The target is the RteC protein from Bacteroidota: MIKFSRKVLCELEDELQTISFDYDNPIVMCDKSIESIVKQLRILKNQVLDQQFKSTEDEIMFFKNIKPKFTSKMIYFKKIRKLEASKPLGGKKTQREYYDNELFKLNCYFIDNTEFYNYYRLGSNFLDNKLFIRYNAEIDFNLETFHYELDDRFSTTHDFKVAMIMANELFMRHLDNKLRNLNENIPVMILPTLEVKTIKWTESKTALIELIYALHTQKVFNNGKADIAEIAKTFEKLFDIELGDIYRASNEIKNRKINKTKFLDVLRENLNKRFAEQEYK

The starting design is a 69-residue minibinder: GKIDIDELLDFLDEFFDDKEMKELKKLLKKKGFKDEEDILKAFEKQFGDSDGLEEIFKMTLEEFVNQKR

Folding the sequences together gives this model.
Amino acid sequence: MIKFSRKVLCELEDELQTISFDYDNPIVMCDKSIESIVKQLRILKNQVLDQQFKSTEDEIMFFKNIKPKFTSKMIYFKKIRKLEASKPLGGKKTQREYYDNELFKLNCYFIDNTEFYNYYRLGSNFLDNKLFIRYNAEIDFNLETFHYELDDRFSTTHDFKVAMIMANELFMRHLDNKLRNLNENIPVMILPTLEVKTIKWTESKTALIELIYALHTQKVFNNGKADIAEIAKTFEKLFDIELGDIYRASNEIKNRKINKTKFLDVLRENLNKRFAEQEYK
Amino acid sequence: GKIDIDELLDFLDEFFDDKEMKELKKLLKKKGFKDEEDILKAFEKQFGDSDGLEEIFKMTLEEFVNQKR
Repeated sequence: MIKFSRKVLCELEDELQTISFDYDNPIVMCDKSIESIVKQLRILKNQVLDQQFKSTEDEIMFFKNIKPKFTSKMIYFKKIRKLEASKPLGGKKTQREYYDNELFKLNCYFIDNTEFYNYYRLGSNFLDNKLFIRYNAEIDFNLETFHYELDDRFSTTHDFKVAMIMANELFMRHLDNKLRNLNENIPVMILPTLEVKTIKWTESKTALIELIYALHTQKVFNNGKADIAEIAKTFEKLFDIELGDIYRASNEIKNRKINKTKFLDVLRENLNKRFAEQEYK
Repeated sequence: GKIDIDELLDFLDEFFDDKEMKELKKLLKKKGFKDEEDILKAFEKQFGDSDGLEEIFKMTLEEFVNQKR
């Protein structure tokens, strides 16, 4: 159970990385990511309903540590989608106020949930047998609770709460990045500053990463001494783009079943066509 | 009934955008709902074309009920 679930998680994380890199429209990226997560959660649910955990420790590990990694990503992408869908029209001041308000609400969440957040954050485990085992409803004698349905055998009282903590930590980083990317308008004090016009990378991020790795392999920077991270950081600054975990993205390129150098091949073909057109004229 | 719809809508607002919340308000305020099963069935009838939306609604509804215990 646990080994299989970790494998499914690794495959999901690789797929989400690809989706995140290939879709610049955040609404589309979130929708595709959520679709992928739901598909993998169904695979896990079928496995959990079909098999038993080898031990109580394995059940706790699944509901405390593994399942919440799936659920938290789904919540995170839903929160990103909401943030982008609700983004107000307006300049940098309006957008900064919007993100600041979202951060304020997020801090209220952590304040309101301090007890369980501390239990989780500090690595406590003394309540795990109550919080992360299915059918931990020992004291609900008041009503006819029908807890034997197969769908309910895929949850515990606190696995979603862990997922919320994880998602909100990720969302906090996302909001911090959004605020950091809003430039302050200092020139209003002294002189108008002409921003240096940058060119934008309009192809997929995976295509740019493929190019970066090709250039590094050819050792074209600093007499071959520039590493991948230095090159990627330079291109991020040059194109005002975030590439994220470039090492994971390169593993996705290496694992392509069909053309590992898809973008480079297109570049070569199109350049040759351009030269042929100049000769034909 | 036993589920306070206004409290549920306030809880769901964290997860759903303004357009989605407008449709949820129309759905949840037009019907008297007995329990969470009725609410989930009504949601599935109206929003059944999106597996992601259904799963998020189901999980958030279940958590809302869980918090009341």

The site is mostly helical. It combines nonpolar target residues (Ile34, Val38, Met74, Ile75, Phe160, Met164) with basic ones (Arg42, Lys78, Lys79, Arg81, Lys82, Lys161) and an acidic pair, Asp151 and Asp152. Every structure and binding outcome here comes from computation, with nothing measured. All mutations are in the binder, and each mutant is compared with the running best, initially the starting design.

## Positions 51 and 59

With lysine in place of Asp51 and leucine in place of Met59, does the binder lose affinity?

Yes, predicted affinity falls. Asp51 forms a salt bridge with the target's Arg42, whereas lysine puts like charges together. Met59 lies against the target's Thr71, Met74 and Phe160, but leucine keeps only Met74. Either change could explain the loss.

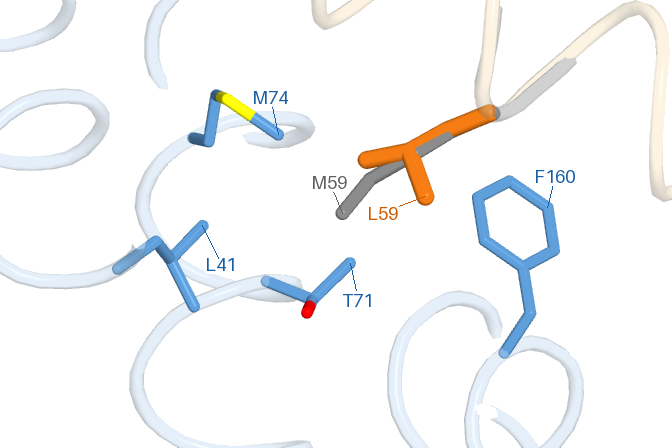
Leucine in place of Met59 near the target's Leu41, Thr71, Met74 and Phe160, with the old side chain gray, the new one orange and target residues blue. The close-ups each come from a single predicted structure, whose polar contacts are dashed; some don't hold up in repeat predictions, and the text doesn't count them.

## Positions 1 and 23

Do serine in place of Gly1 and lysine in place of Glu23 bring stronger predicted binding?

No, predicted binding roughly matches the running best, which stays. Neither position has a lasting contact with the target before or after, probably why even a charge reversal is tolerated. Elsewhere, the binder's Glu62 comes to touch the target's Leu150.

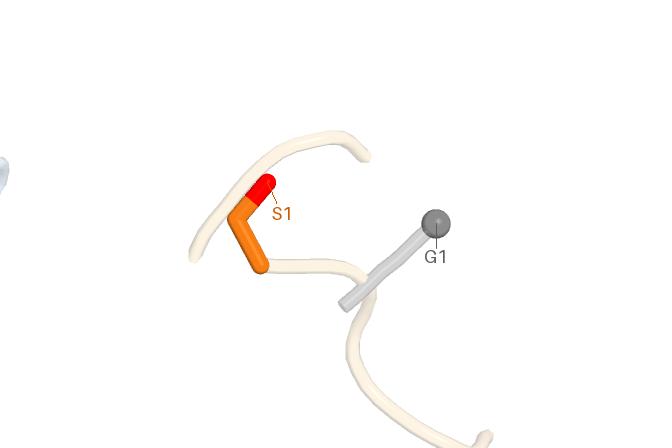
Serine in place of Gly1, with the old binder overlaid on the new pose and no target residue near enough to draw.

## Positions 51 and 66

Are glutamate in place of Asp51 and arginine in place of Asn66 predicted to strengthen or weaken binding?

Neither: it stays about the same, and the mutations are dropped. Glutamate preserves the charge and the salt bridge to the target's Arg42. Asn66 hydrogen-bonds to the backbone of the target's Thr157, while arginine simply rests against that residue.

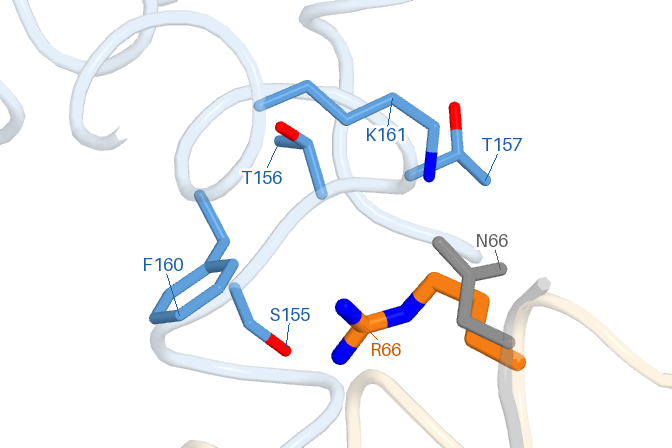
Arginine in place of Asn66, near the target's Ser155, Thr157 and Lys161.

## Positions 66 and 67

What are leucine in place of Asn66 and alanine in place of Gln67 likely to do to binding?

They are expected to diminish it greatly. Leucine's side chain cannot hydrogen-bond to the target's Thr157 and only grazes its Phe146. Alanine gives up Gln67's faint contact with the target's Lys161. Since the arginine mutant also lacks the Thr157 bond, polarity at 66 may matter more than that particular bond.

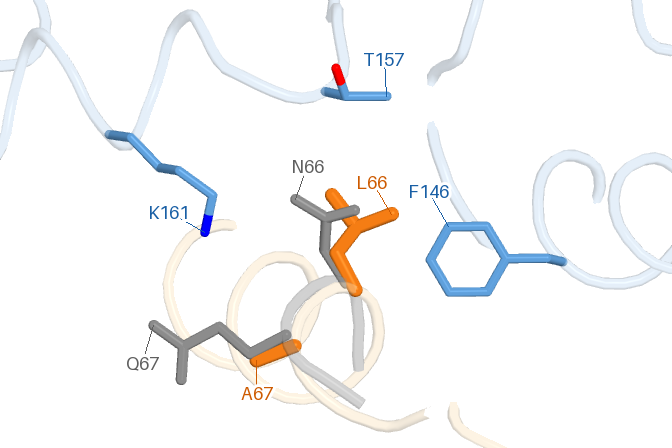
Leucine in place of Asn66 and alanine in place of Gln67, with the target's Phe146, Thr157 and Lys161.

## Positions 62 and 63

With isoleucine in place of Glu62 and asparagine in place of Glu63, is the mutant going to bind worse?

Yes, much worse in the prediction. Isoleucine removes a charge near the target's Asp152 and meets its Leu150 and Asp151. Asparagine still touches the target's Phe160 but loses Glu63's salt bridge to Lys161.

Farther away, the binder's Asp13 gains a salt bridge to the target's Lys82, but the binder's Asp17, Ile56 and Met59 lose Lys82, Ile34 and Thr71 respectively. The whole fit may have shifted.

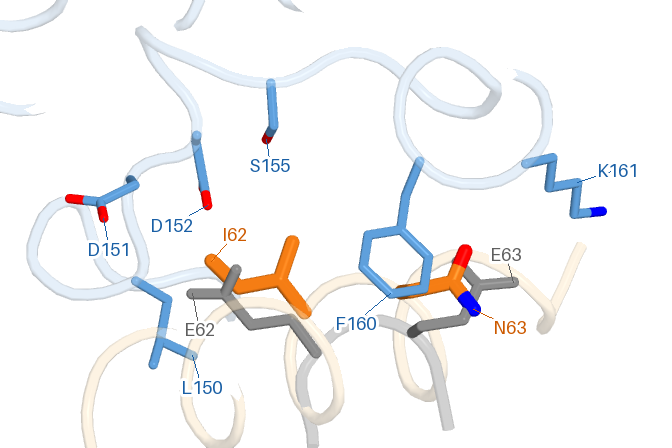
Isoleucine in place of Glu62 and asparagine in place of Glu63, near the target's Asp151, Asp152, Phe160 and Lys161.

## Positions 15 and 63

Do glutamine in place of Phe15 and aspartate in place of Glu63 help or harm?

They harm predicted binding badly, leaving no reliable bound structure. In the running best, Phe15 sits against the target's Ile75 and Met164, a nonpolar surface that probably suits glutamine poorly. Aspartate also shortens the side chain that reaches the target's Lys161.

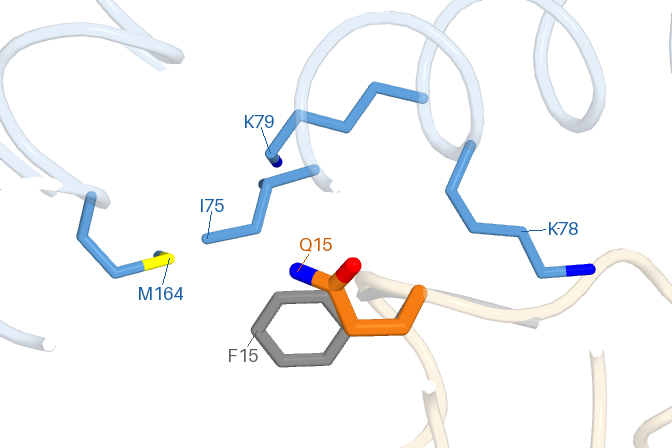
Glutamine in place of Phe15, overlaid on the earlier pose beside the target's Ile75 and Met164.

## Positions 15 and 63 again

Does the mutant with tyrosine in place of Phe15 and asparagine in place of Glu63 lose affinity?

Yes, a large loss is predicted, and its position on the target is uncertain. Tyrosine keeps the ring but adds a hydroxyl that may be unwelcome near the target's Ile75 and Met164. However, asparagine removes the charge that pairs with the target's Lys161, so tyrosine cannot be singled out.

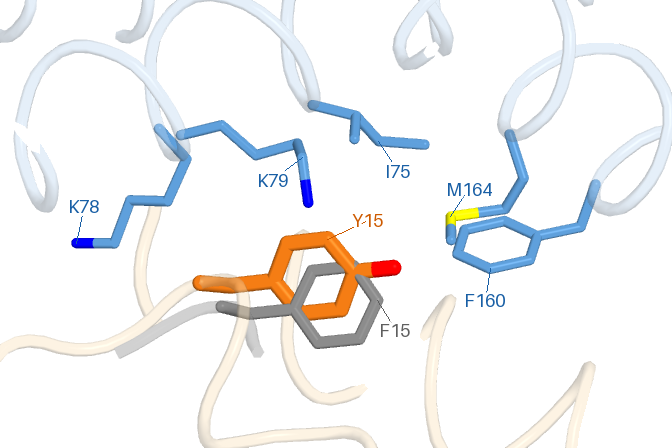
Tyrosine in place of Phe15, near the target's Ile75, Phe160 and Met164.

## Positions 14 and 18

Do tyrosine in place of Glu14 and serine in place of Asp18 make binding stronger?

No, modelled binding weakens sharply, and the mutant cannot be placed with confidence. Glu14 forms a salt bridge with the target's Lys79, while Asp18 only brushes its Ser86. Removing both acids plausibly reduces attraction to this basic part of the site.

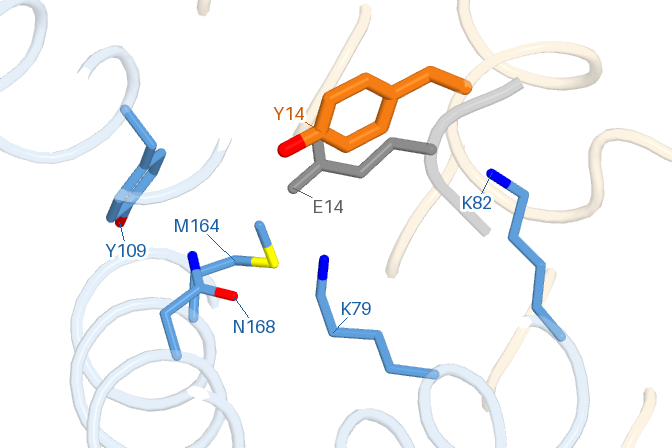
Tyrosine in place of Glu14, overlaid on the earlier pose near the target's Lys79 and Lys82.

## Positions 16 and 66

Will glutamine in place of Phe16 and arginine in place of Asn66 strengthen or weaken binding?

They are predicted to weaken it greatly, with no trustworthy complex. Phe16 lies against the target's Lys78, whose long hydrocarbon stem can suit a ring. Arginine at 66, by the target's Thr157, was tolerated earlier, so suspicion falls mainly on losing Phe16.

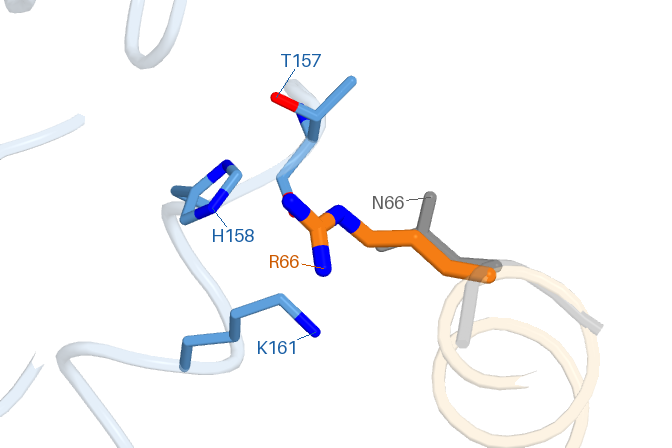
Arginine in place of Asn66, overlaid on the earlier pose with the target's Thr157, His158 and Lys161.

## Positions 15 and 56

What is the likely effect of glutamate in place of Phe15 and aspartate in place of Ile56?

Predicted binding is far weaker, with no dependable placement. Phe15 covers the target's Ile75 and Met164, and Ile56 fits against its Ile34, Met74 and Lys78. Burying charges against these largely nonpolar surfaces would probably be costly.

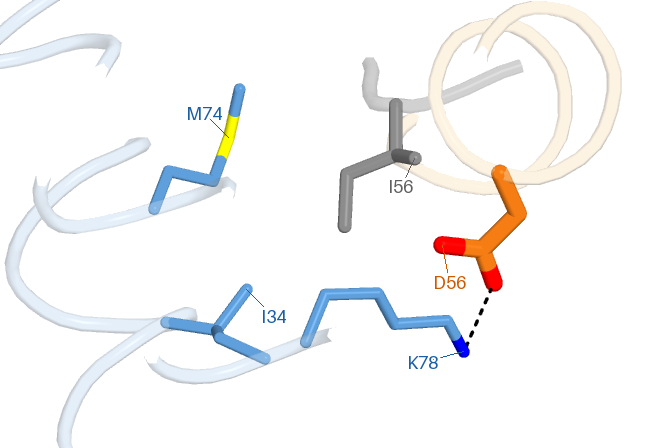
Aspartate in place of Ile56, with the target's Ile34, Met74 and Lys78.

## Positions 14 and 59

Is a mutant with isoleucine in place of Glu14 and proline in place of Met59 going to bind worse?

Yes, it is expected to bind far worse, and its bound arrangement is unclear. Isoleucine cannot form Glu14's salt bridge with the target's Lys79. Proline lacks methionine's reach toward the target's Met74 and Phe160, and may distort the binder's fourth helix.

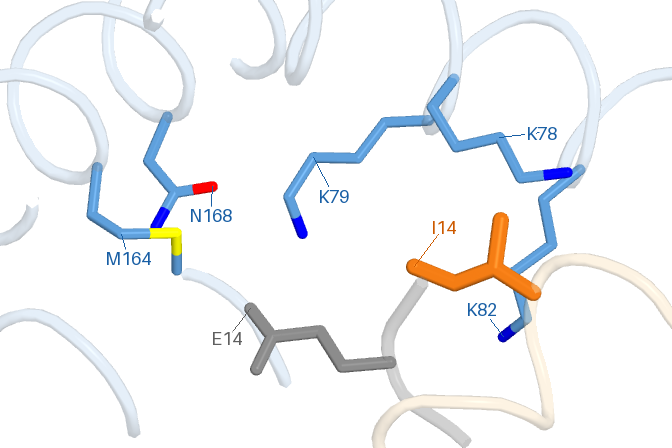
Isoleucine in place of Glu14, overlaid on the earlier pose near the target's Lys78, Lys79 and Lys82.

## Positions 63 and 66

Do aspartate in place of Glu63 and tyrosine in place of Asn66 help or harm binding?

They do it considerable harm in the model. Aspartate retains the target's Phe160 and the salt bridge to Lys161, while tyrosine leans on Thr157 without asparagine's hydrogen bond. The binder's Glu20 and Asp51 lose their distant salt bridges to the target's Arg81 and Arg42. A shorter acid or a bulky ring may be shifting the binder.

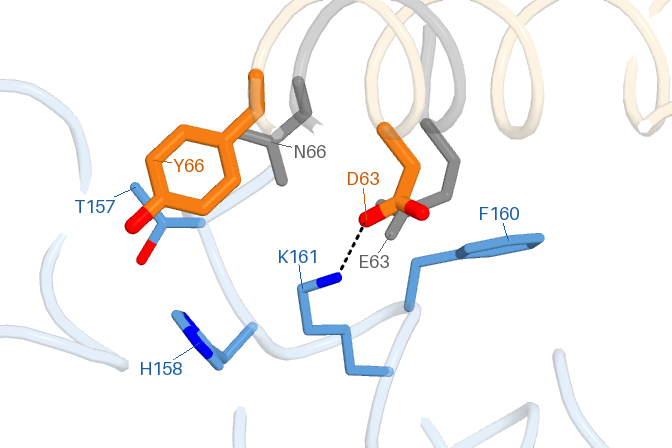
Tyrosine in place of Asn66 and aspartate in place of Glu63, near the target's Thr157, Phe160 and Lys161.

## Positions 20 and 63

Is affinity lost with aspartate in place of Glu20 and arginine in place of Glu63?

Yes, predicted affinity drops steeply, and no convincing complex emerges. Glu20 pairs with the target's Lys78 and Arg81, which a shorter acid may struggle to span. Arginine at 63 would bring a positive charge toward the target's Lys161.

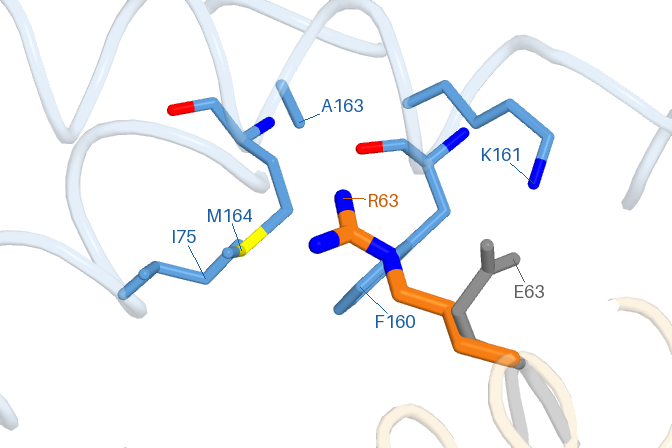
Arginine in place of Glu63, overlaid on the earlier pose near the target's Phe160 and Lys161.

## Positions 53 and 62

Do phenylalanine in place of Leu53 and isoleucine in place of Glu62 bring stronger predicted binding?

No, computed binding is much weaker. Phenylalanine loses Leu53's slight touch on the target's Lys78, and isoleucine meets Asp151. The binder's Phe16 gains a backbone hydrogen bond to the target's Lys82, but the binder's Asp17, Glu20 and Ile56 lose Lys82, Arg81 and Ile34 respectively. Both mutants with Ile62 fare badly, hinting that its branched shape fits this helical position poorly.

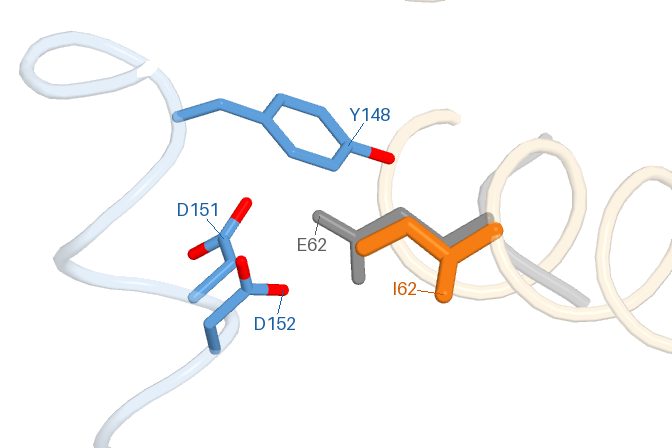
Isoleucine in place of Glu62, with the target's Tyr148, Asp151 and Asp152.

## Positions 51 and 54

Are glutamate in place of Asp51 and phenylalanine in place of Glu54 predicted to strengthen or weaken binding?

They are predicted to strengthen it, and this mutant becomes the running best. Glu51 keeps the salt bridge to the target's Arg42, though it packs less closely, and position 54 has no persistent target contact either way. The binder's Glu62 now touches the target's Leu150 and nears Asp151, while the binder's Phe15 leaves Ile75. These contacts do not explain the gain, and neither mutation is tested alone.

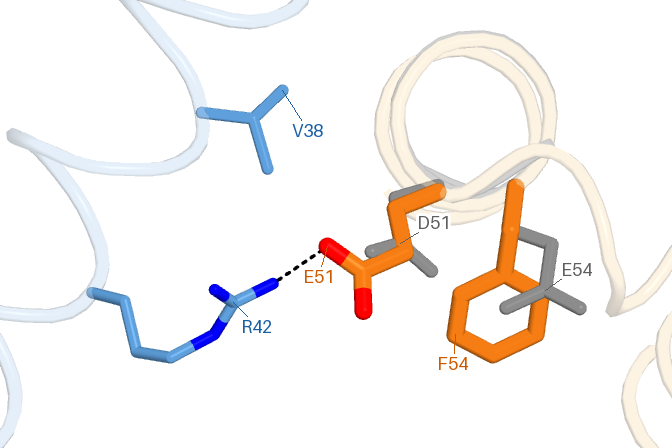
Glutamate in place of Asp51 and phenylalanine in place of Glu54, with the target's Val38 and Arg42.

## Positions 37 and 62

What are aspartate in place of Glu37 and methionine in place of Glu62 likely to do?

They are expected to enhance binding, so both join Glu51 and Phe54 in the running best. Glu37 rests on the target's Tyr148, whereas aspartate only skims His147 and Tyr148. Glu62 touches the target's Leu150 but sits near the like-charged Asp151, while methionine settles against Tyr148 and Asp151. A flexible, unbranched side chain may relieve the repulsion while fitting better than isoleucine, though Asp37 could also contribute.

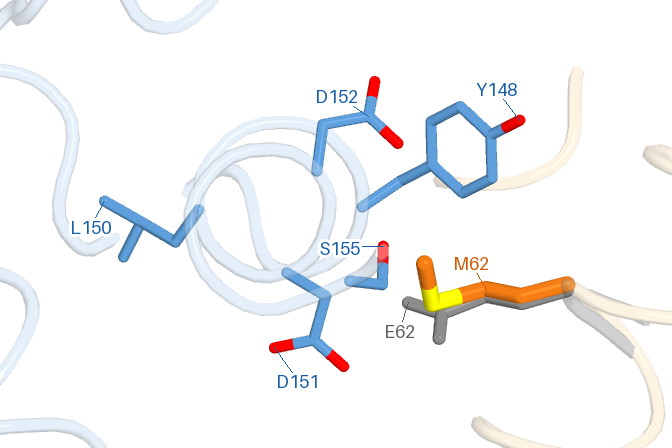
Methionine in place of Glu62, near the target's Tyr148, Leu150, Asp151 and Asp152.

## Positions 56 and 66

With valine in place of Ile56 and arginine in place of Asn66, is binding going to be worse?

Yes, predicted binding is worse, so neither is kept. Valine retains the target's Met74 and Lys78 but no longer reaches Ile34. Arginine trades the backbone bond to the target's Thr157 for a hydrogen bond to Ser155, still touching Thr157, and the binder's Phe15 regains Ile75. Given arginine's earlier tolerance, the smaller valine is the likelier cause.

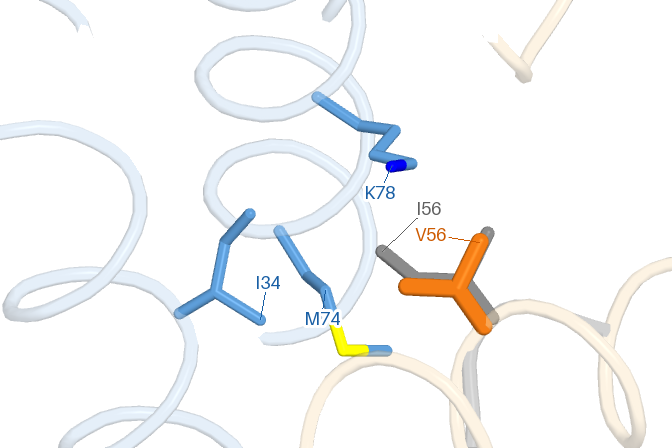
Valine in place of Ile56, with the target's Ile34, Met74 and Lys78.

## What the target wants

The best design carries Asp37, Glu51, Phe54 and Met62. It is predicted to bind far better than the start, with a confidently modelled interface.

Its sequence is: GKIDIDELLDFLDEFFDDKEMKELKKLLKKKGFKDEDDILKAFEKQFGDSEGLFEIFKMTLMEFVNQKR

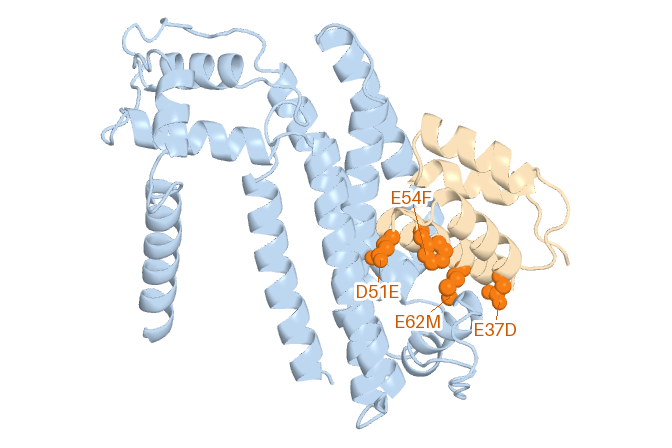
The final complex, with the target pale blue, the binder pale orange and side chains that differ from the start as orange spheres.

Because mutations come in pairs, preferences at single positions remain inferences. The predictions favor nonpolar binder side chains of sufficient size: Phe15 against the target's Phe160 and Met164, Phe16 against Lys78, Ile56 against Ile34 and Met74, and Met59 against Met74 and Phe160.

They also favor acids facing the target's basic residues: Glu14 to Lys79, Asp17 to Arg81, Glu20 to Lys78 and Arg81, Glu51 to Arg42, and Glu63 to Lys161. Near the target's Tyr148 and Asp151, neutral, flexible Met62 appears suitable. Binder position 66 seems to want a polar side chain, with asparagine bonding to the backbone of the target's Thr157.

The predictions argue against polar or smaller replacements at the nonpolar positions, proline at 59, isoleucine at 62, leucine or tyrosine at 66, and positive charge at 51 or 63. Every mutant that replaces Phe15 or Glu63 is predicted to bind far worse, so both are best left in place.